The target is a PqqD family protein from Tolumonas.

Target sequence: MFLVRNPDVPSTEMKGEHVVMDLVSGKYFSLQGTAGVIWQLLSSPHTEAELVTKLAQQYQLDEANCYHDTHPFLEQLLAKGLIVQRD

Starting nanobody, numbered sequentially along the chain: QVQLVESGGGLVQAGGSLRLSCAASRRSLSKYNVAWFRQAPGKEREFVAKIYAIDGTTTYGDSVKGRFTISRDNAEYLVYLQMDSLKPEDTAVYYCAAVHMFGLVLVGEEAHYWGQGTQVTVSS

Co-folded model of the target and the binder:
């Protein structure tokens, strides 16, 4: 099961900072640091396992702890429609 | 559900130093990006310094670079702002602010959690 940015969501990147628009509310959100890295990775489809592995390697983290921190964030992005699932 | 409390503010003469502390009640700040902001009367809130949770990197506002240092204590329950070579222009209320390292922040708010602030007054 793959996750990817919702193509209908406007976003911009400047100097490593990402700003995205919540389509439901019309409000803009900033993605800081590691949240921005996830957003950049999801410019192409990834499974959750692939995301967790890449983050854990990049930051030298334990994968289980990385999953625990990443999973709720991905659920939040899904719930806001900022990212979507593809089979 | 994160309550932040600043401490260490006060009155100091120009050229002096202060160290501010930020703590979260019953919670480590180890998974939070933590920032200091300041606001003088009649002015907009200004970014001062930030420390990132994931790798401990730091960023500073131009007006304080080289004079202020942000750090975490070893237990990661406290974040410090060491303020050296203080100037009257540094007089402001200083706020600690936090965002979970995997968080969305509404543009214009800069952080999810804020302390109530601590006054720093620098006399000439």
């Amino acid at each position: 099961m793959f996750l990817v940015r919702n193509p209908d969501v406007p976003s911009t990147e400047m100097k490593g900072e990402h700003v995205v628009m919540d389509l439901v509310s019309g409000k803009y959100f900033s993605l800081q640091g590691t949240a921005g890295v996830i957003w950049q990775l999801l410019s192409s489809p990834h499974t959750e396992a692939e995301l967790v592995t890449k983050l854990a390697q990049q930051y030298q983290l334990d994968e289980a702890n990385c999953y625990h921190d990443t999973h709720p964030f991905l659920e939040q992005l899904l719930a806001k429609g900022l990212i979507v699932q593809r089979d | 559900q994160v309550q932040l409390v600043e401490s260490g503010g006060g009155l100091v003469q120009a050229g002096g130093s202060l160290r501010l502390s930020c703590a979260a009640s019953r919670r480590s700040l180890s998974k939070y990006n933590v920032a200091w902001f300041r606001q003088a009367p009649g002015k907009e809130r200004e970014f001062v310094a930030k420390i990132y949770a994931i790798d401990g990197t730091t960023t500073y506002g131009d007006s304080v670079k080289g004079r202020f240092t942000i750090s975490r204590d070893n237990a990661e329950y406290l974040v410090y702002l060491q303020m050296d070579s203080l100037k009257p222009e540094d007089t402001a209320v200083y706020y600690c602010a936090a965002v979970h390292m995997f968080g969305l922040v509404l543009v214009g708010e800069e952080a999810h959690y804020w302390g109530q602030g601590t006054q720093v007054t620098v006399s000439s």

All structures and effects on binding described here are computed, not measured.

## Variant 1: Met101Pro

The parent, meaning the best design so far, is initially the starting nanobody. Its Met101, in CDR3, packs against target Asp69 and makes a backbone hydrogen bond to target Thr34. With Met101Pro, the binder is predicted to hold the target far less firmly, and the edit is dropped. No reliable pose emerges. Proline lacks an amide hydrogen and restricts the backbone, so it probably disrupts the bond to Thr34 or the shape of the loop.

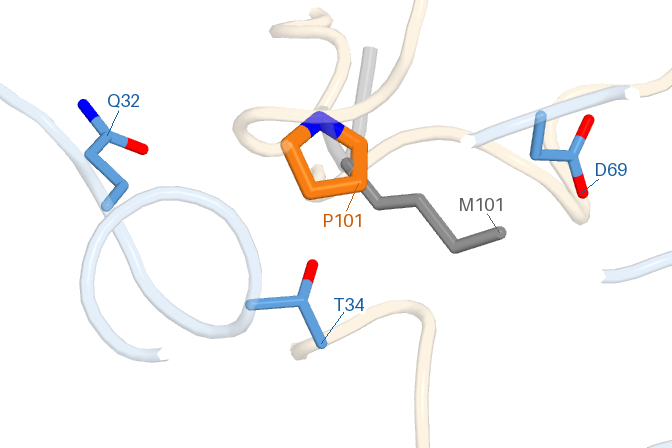
Met101Pro laid onto the parent's pose near target Gln32, Thr34 and Asp69, with the old side chain gray, the new one orange and target residues blue. Throughout, dashed lines are the polar contacts of just the one model drawn; the text follows the consensus of the predictions, so the two can differ.

## Variant 2: Ile54Leu and Gly103Ile

Ile54, in CDR2, rests against target Thr34, Tyr59 and Leu61, while Gly103, in CDR3, grazes target Ser30, Leu31, Ala35 and Phe73. Adding Ile54Leu and Gly103Ile should make binding much weaker, and neither is kept. The complex cannot be modelled with confidence. A branched side chain may not fit where glycine lies close to the target, but the effects of the two edits cannot be separated.

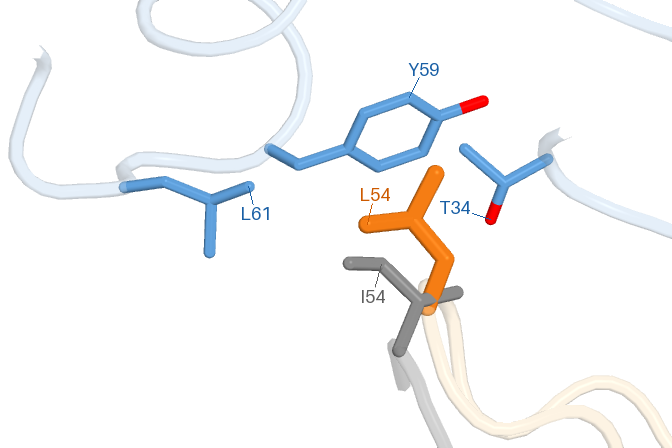
Ile54Leu beside target Thr34, Tyr59 and Leu61.

## Variant 3: Glu110Ile

Glu110, in CDR3, makes only glancing contact with target Gln32. Glu110Ile is predicted to be a wash, so the parent stands. Isoleucine is just as peripheral to Gln32, which probably explains why trading a charge for a hydrocarbon matters so little.

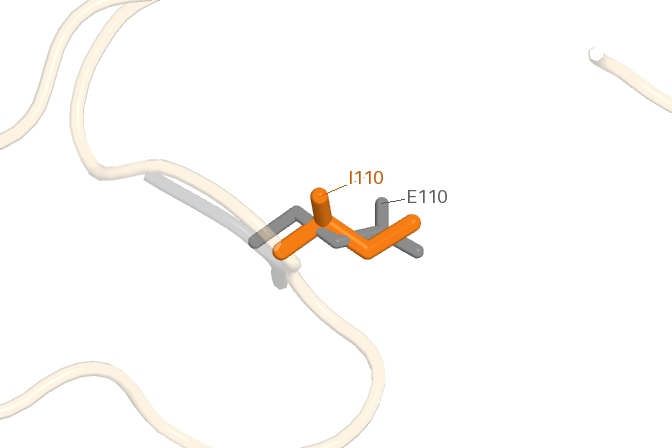
Glu110Ile, with no target residue near enough to be drawn.

## Variant 4: Tyr52Phe and Leu104Met

Tyr52, in CDR2, lies against target Gly33. Leu104, in CDR3, occupies a largely hydrophobic site formed by target Phe29, Leu31, Phe73, Gln76, Leu77, Lys80 and Leu82. In the variant with Tyr52Phe and Leu104Met, predicted recognition of the target improves, and this becomes the parent.

Both new residues keep their predecessors' partners, and binder His100 now packs against target Asp69. Flexible methionine may settle into its site more comfortably, or the ring at 52 may do better without a hydroxyl. The gain belongs to the pair.

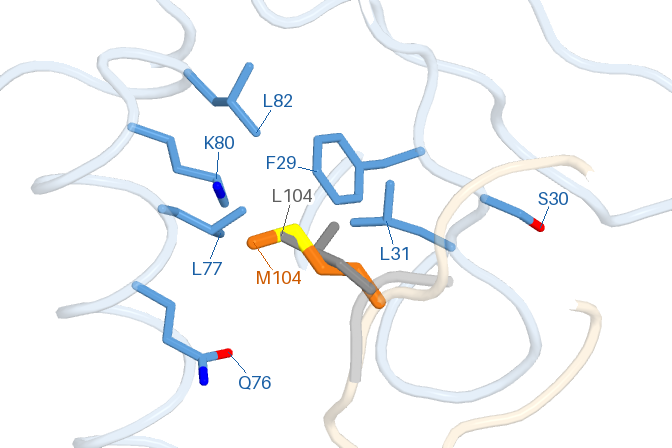
Leu104Met among target Phe29, Leu31, Gln76, Leu77, Lys80 and Leu82.

## Variant 5: Phe52Tyr and Met104Ile

Phe52 covers target Gly33, and Met104 fills the site between the target's Phe29 strand and Phe73 helix. With Phe52Tyr and Met104Ile, the modelled binder holds the target less firmly, so both edits are discarded.

Tyr52 still meets Gly33, but Ile104 no longer reaches target Phe73, Leu77 or Leu82. Binder Ile54 and Met101 lose their packing and hydrogen bond, respectively, with target Thr34, although binder Lys50 gains a salt bridge to target Glu17. Isoleucine, branched near the backbone, may fill the site poorly, but the restored hydroxyl at 52 could also contribute.

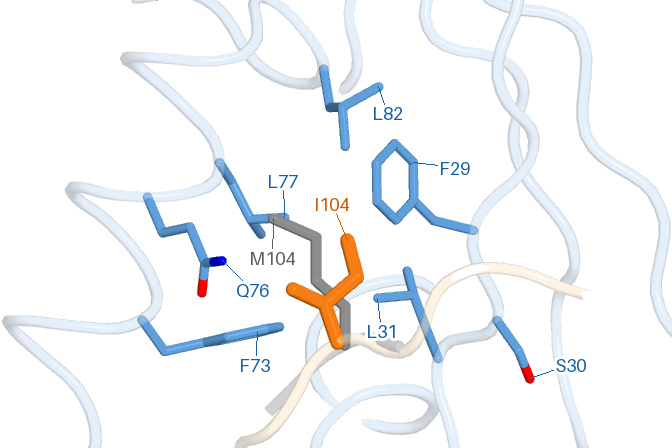
Met104Ile among target Phe29, Leu31, Phe73, Gln76, Leu77 and Leu82.

## Variant 6: Leu106Trp

Leu106, in CDR3, lies across Lys27 and Phe29 of a target strand. Adding Leu106Trp should weaken binding, and leucine stays.

Tryptophan keeps those partners and reaches target Asp22, while binder Phe52 picks up target Gln32. However, binder Ile54 and Met101 lose their contacts with target Thr34, and Met104 leaves target Leu82. The large ring probably shifts the binder, adding surface locally at the expense of fit elsewhere.

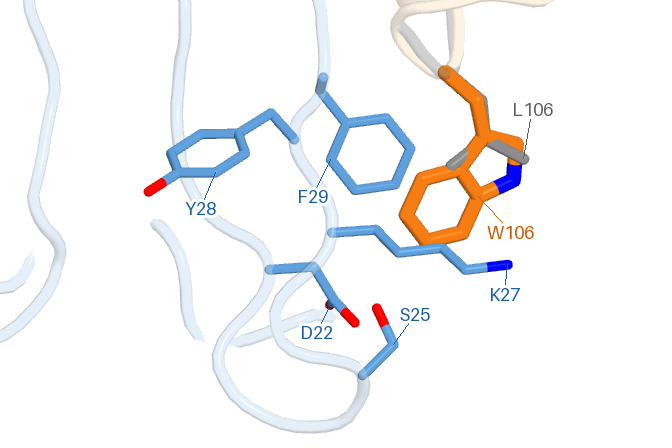
Leu106Trp near target Asp22, Ser25, Lys27, Tyr28 and Phe29.

## Variant 7: Phe52Leu

The ring of Phe52 sits against Gly33 in a target loop. Phe52Leu is a probable impairment of binding and is not retained. Leucine scarcely reaches Gly33, and the contacts of binder Ile54 and Met101 with target Thr34 disappear. Glycine leaves the target's backbone exposed, and a flat ring, whether phenylalanine or tyrosine, seems to cover it better than a branched chain.

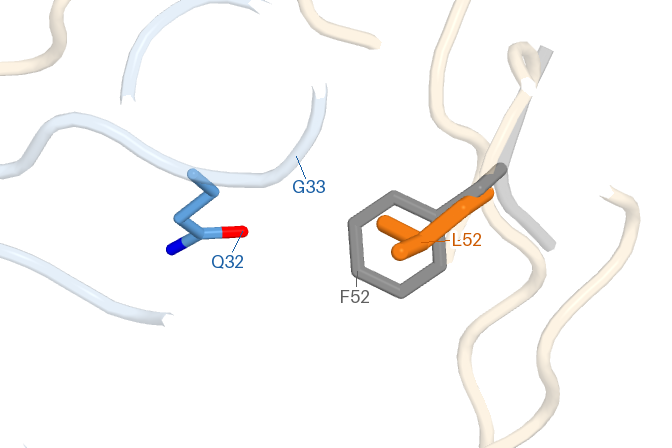
Phe52Leu beside target Gln32 and Gly33.

## Variant 8: Phe102Gln

Phe102, in CDR3, nestles among the target's helices, touching Thr34, Ile38, Asp69, Thr70 and Phe73. In the Phe102Gln variant, predicted recognition is far poorer than in the parent, which is kept.

Of these partners, glutamine retains only Asp69 and Phe73, and binder Met101 replaces His100 against Asp69. A polar amide is costly to bury, and it probably leaves the hydrophobic space beside target Ile38 unfilled.

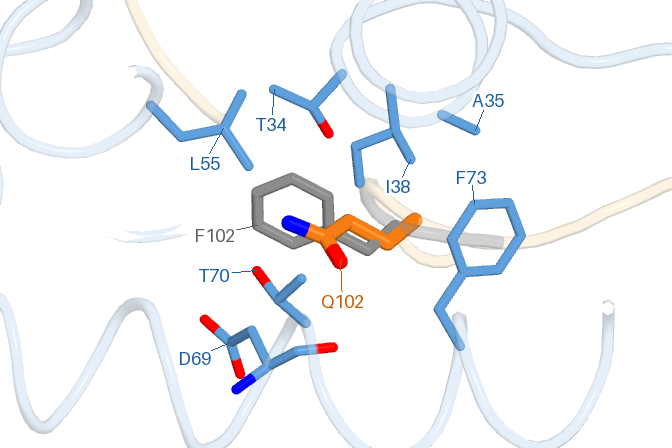
Phe102Gln among target Thr34, Ala35, Ile38, Leu55, Asp69, Thr70 and Phe73.

## Variant 9: Val105Leu

Val105, in CDR3, forms a backbone-to-backbone hydrogen bond with target Ser30. With Val105Leu, the binder is expected to grip the target less firmly, so valine remains.

The hydrogen bond survives, but binder Phe52 loses target Gly33, Met104 loses target Leu82, and Met101 again displaces His100 at target Asp69. Valine favors an extended backbone, so it may support pairing with the target strand better than the longer leucine does.

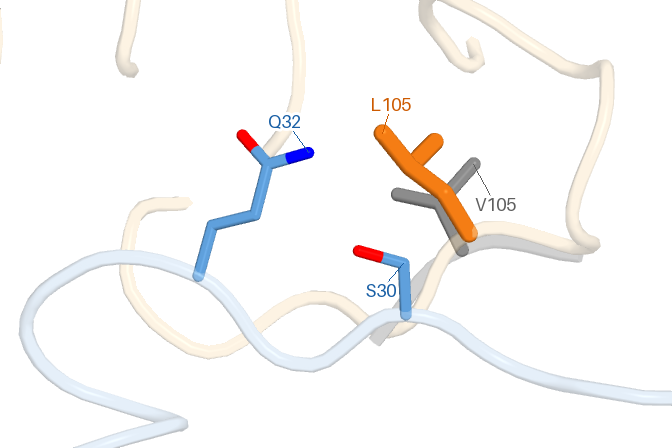
Val105Leu beside target Ser30 and Gln32.

## Variant 10: Ile54Val

Ile54 packs against target Thr34, Tyr59 and Leu61. Adding Ile54Val should tighten binding, and this variant becomes the parent.

Valine gives up Thr34 but keeps Tyr59 and Leu61. Meanwhile, binder Phe52 gains target Gln32, and Phe102 reaches target Leu55. Removing a single carbon may let the binder seat more closely, so that a small local loss buys better packing nearby.

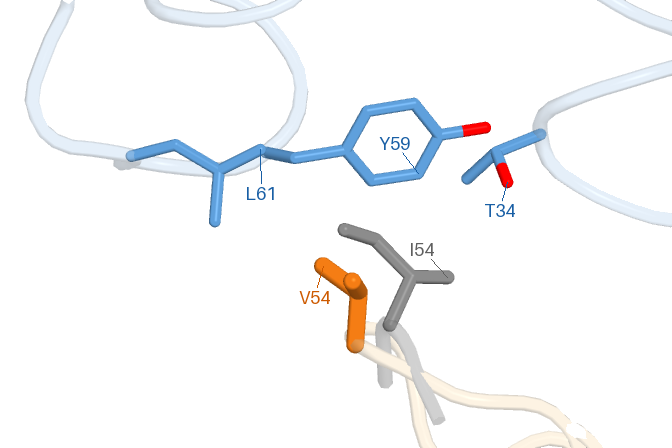
Ile54Val beside target Thr34, Tyr59 and Leu61.

## Variant 11: Phe102Leu

Phe102 now touches target Thr34, Ile38, Leu55, Asp69, Thr70 and Phe73. Phe102Leu is a probable wash for binding, and the parent keeps phenylalanine.

Leucine exchanges target Leu55 for Ala35 and holds the other partners. Binder Val54 loses target Leu61, Met104 loses target Leu82, and Met101 loses its bond to target Thr34, at no evident net cost. Set beside the glutamine result, this suggests that the pocket needs hydrophobic bulk but not necessarily a ring.

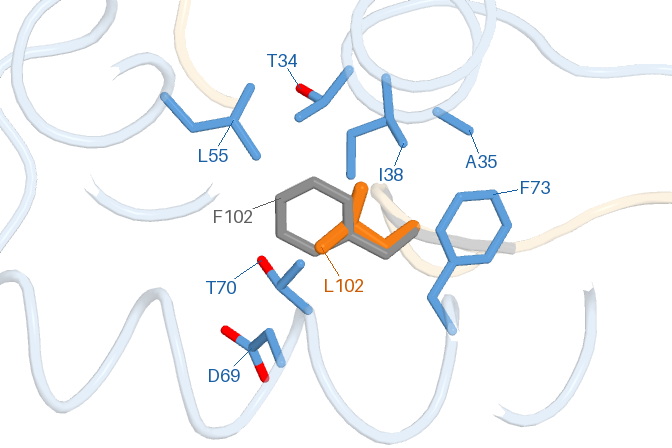
Phe102Leu among target Thr34, Ala35, Ile38, Leu55, Asp69, Thr70 and Phe73.

## Variant 12: Met101Ile

In the current parent, the backbone of Met101 hydrogen-bonds to target Thr34 and to the backbone of target Ala35. In the Met101Ile variant, computed recognition is poorer than in the parent, and the edit is set aside.

Both bonds persist, and binder Val54 trades target Leu61 for Thr34, so the contacts do not clearly explain the decline. Isoleucine, like proline though more mildly, may constrain a backbone that needs some freedom.

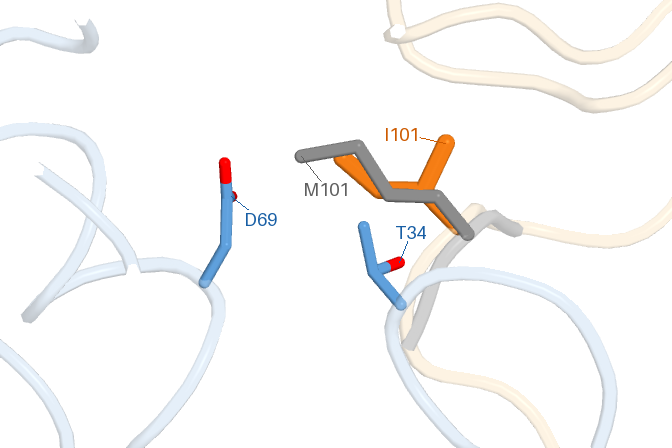
Met101Ile near target Thr34 and Asp69.

## Variant 13: Gly103Ser

Gly103 lies in light contact with target Ser30, Ala35 and Phe73. With Gly103Ser, the binder is predicted to hold the target more firmly, and the edit is carried into the parent. Serine brushes the same residues, so no new contact accounts for the gain. It may steady the loop while remaining small enough to fit.

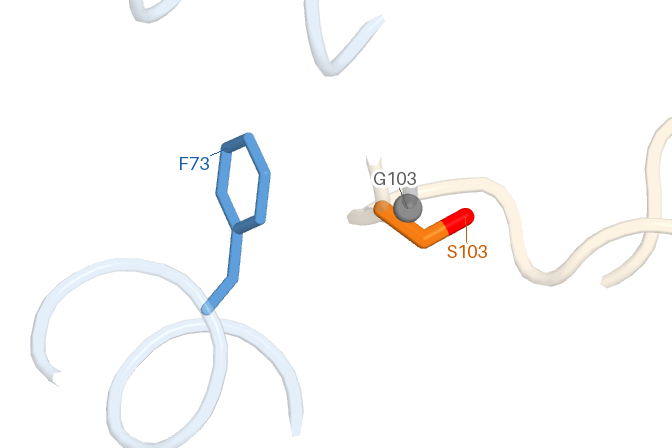
Gly103Ser beside target Phe73.

## Variant 14: Ser103Leu

Ser103 just skims target Ser30, Ala35 and Phe73. Adding Ser103Leu should make binding much weaker, and serine stays. No dependable pose is found, as in the earlier double variant containing Ile103. The position appears to have room for glycine or serine but not for a bulky side chain: light contact need not mean spare space.

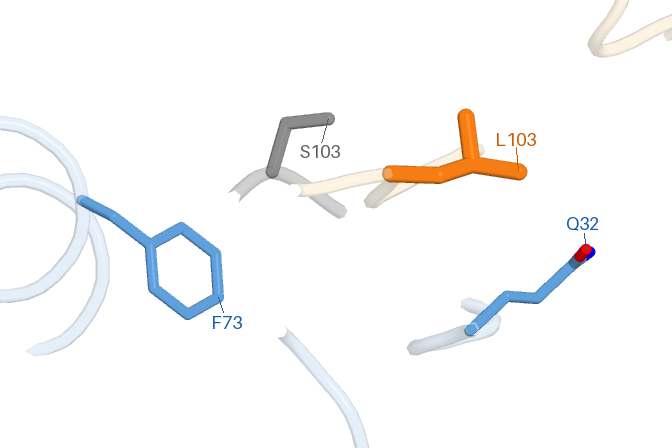
Ser103Leu near target Gln32 and Phe73.

## Variant 15: Phe102Pro

Phe102 fills the pocket lined by target Ile38, Leu55 and Phe73, with Thr34, Asp69 and Thr70 alongside. Phe102Pro is predicted to be a severe impairment and is dropped. The binder cannot be placed with confidence. Although nonpolar, proline lacks the reach of phenylalanine or leucine, and it may also distort the backbone next to binder Met101.

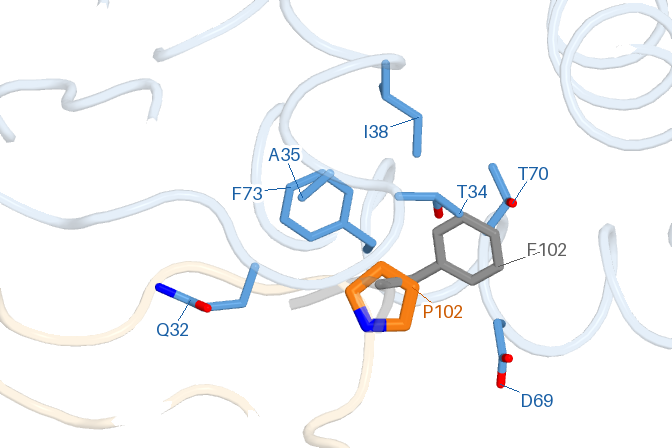
Phe102Pro among target Gln32, Thr34, Ala35, Ile38, Asp69, Thr70 and Phe73.

## Variant 16: Lys31Asn

Lys31, in CDR1, packs against target Asp69 and forms a salt bridge with it. In the Lys31Asn variant, predicted recognition falls far below that of the parent, so lysine is retained.

Short and neutral, asparagine hardly contacts Asp69, and binder Phe102 loses target Leu55 and Thr70. The salt bridge probably both attracts the target and helps keep Phe102 seated.

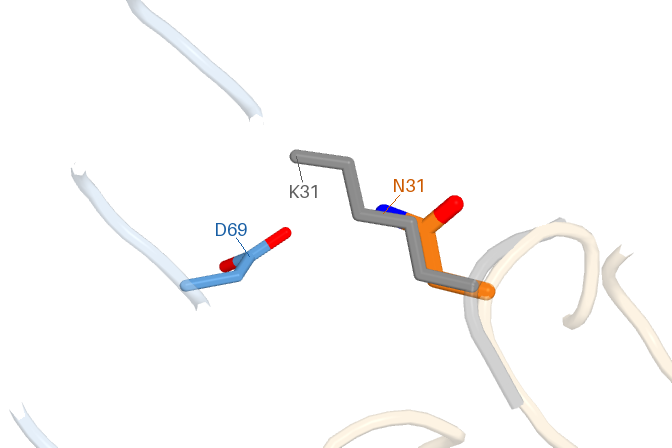
Lys31Asn beside target Asp69.

## The resulting design

The best design is variant 13, which combines Tyr52Phe, Ile54Val, Gly103Ser and Leu104Met. It has a confidently modelled interface and is predicted to bind far better than the starting nanobody.

Final sequence: QVQLVESGGGLVQAGGSLRLSCAASRRSLSKYNVAWFRQAPGKEREFVAKIFAVDGTTTYGDSVKGRFTISRDNAEYLVYLQMDSLKPEDTAVYYCAAVHMFSMVLVGEEAHYWGQGTQVTVSS

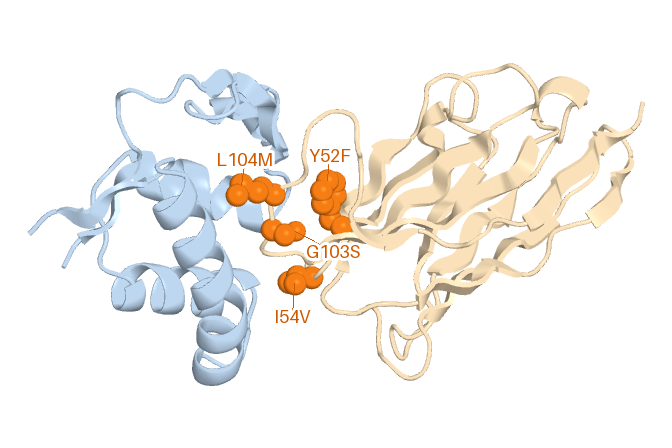
The final complex, with the target pale blue, the binder pale orange and the side chains that differ from the start as orange spheres.

## What the target wants

The predictions favor a CDR3 that fills two hydrophobic sites. Binder position 102 needs phenylalanine or leucine beside target Ile38 and Phe73. Position 104 suits methionine among target Phe29, Leu31, Leu77 and Leu82, although its benefit is seen only together with Phe52. Between them, position 103 should be small, preferably serine.

Backbone hydrogen bonds flank these anchors, from binder Met101 to target Thr34 and Ala35, and from binder Val105 and Val107 to target Ser30 and Tyr28. Outside CDR3, the models favor lysine at 31 for target Asp69, an aromatic ring at 52 over target Gly33, and a compact valine at 54 against target Tyr59 and Leu61. Binder Lys50 also hydrogen-bonds to target Gln32, but its contribution is untested.

The predictions argue against proline at 101 or 102, isoleucine at 101, a polar amide at 102, bulk at 103, larger side chains at 105 or 106, and loss of the charge at 31. On this surface, they favor small refinements of fit over added size.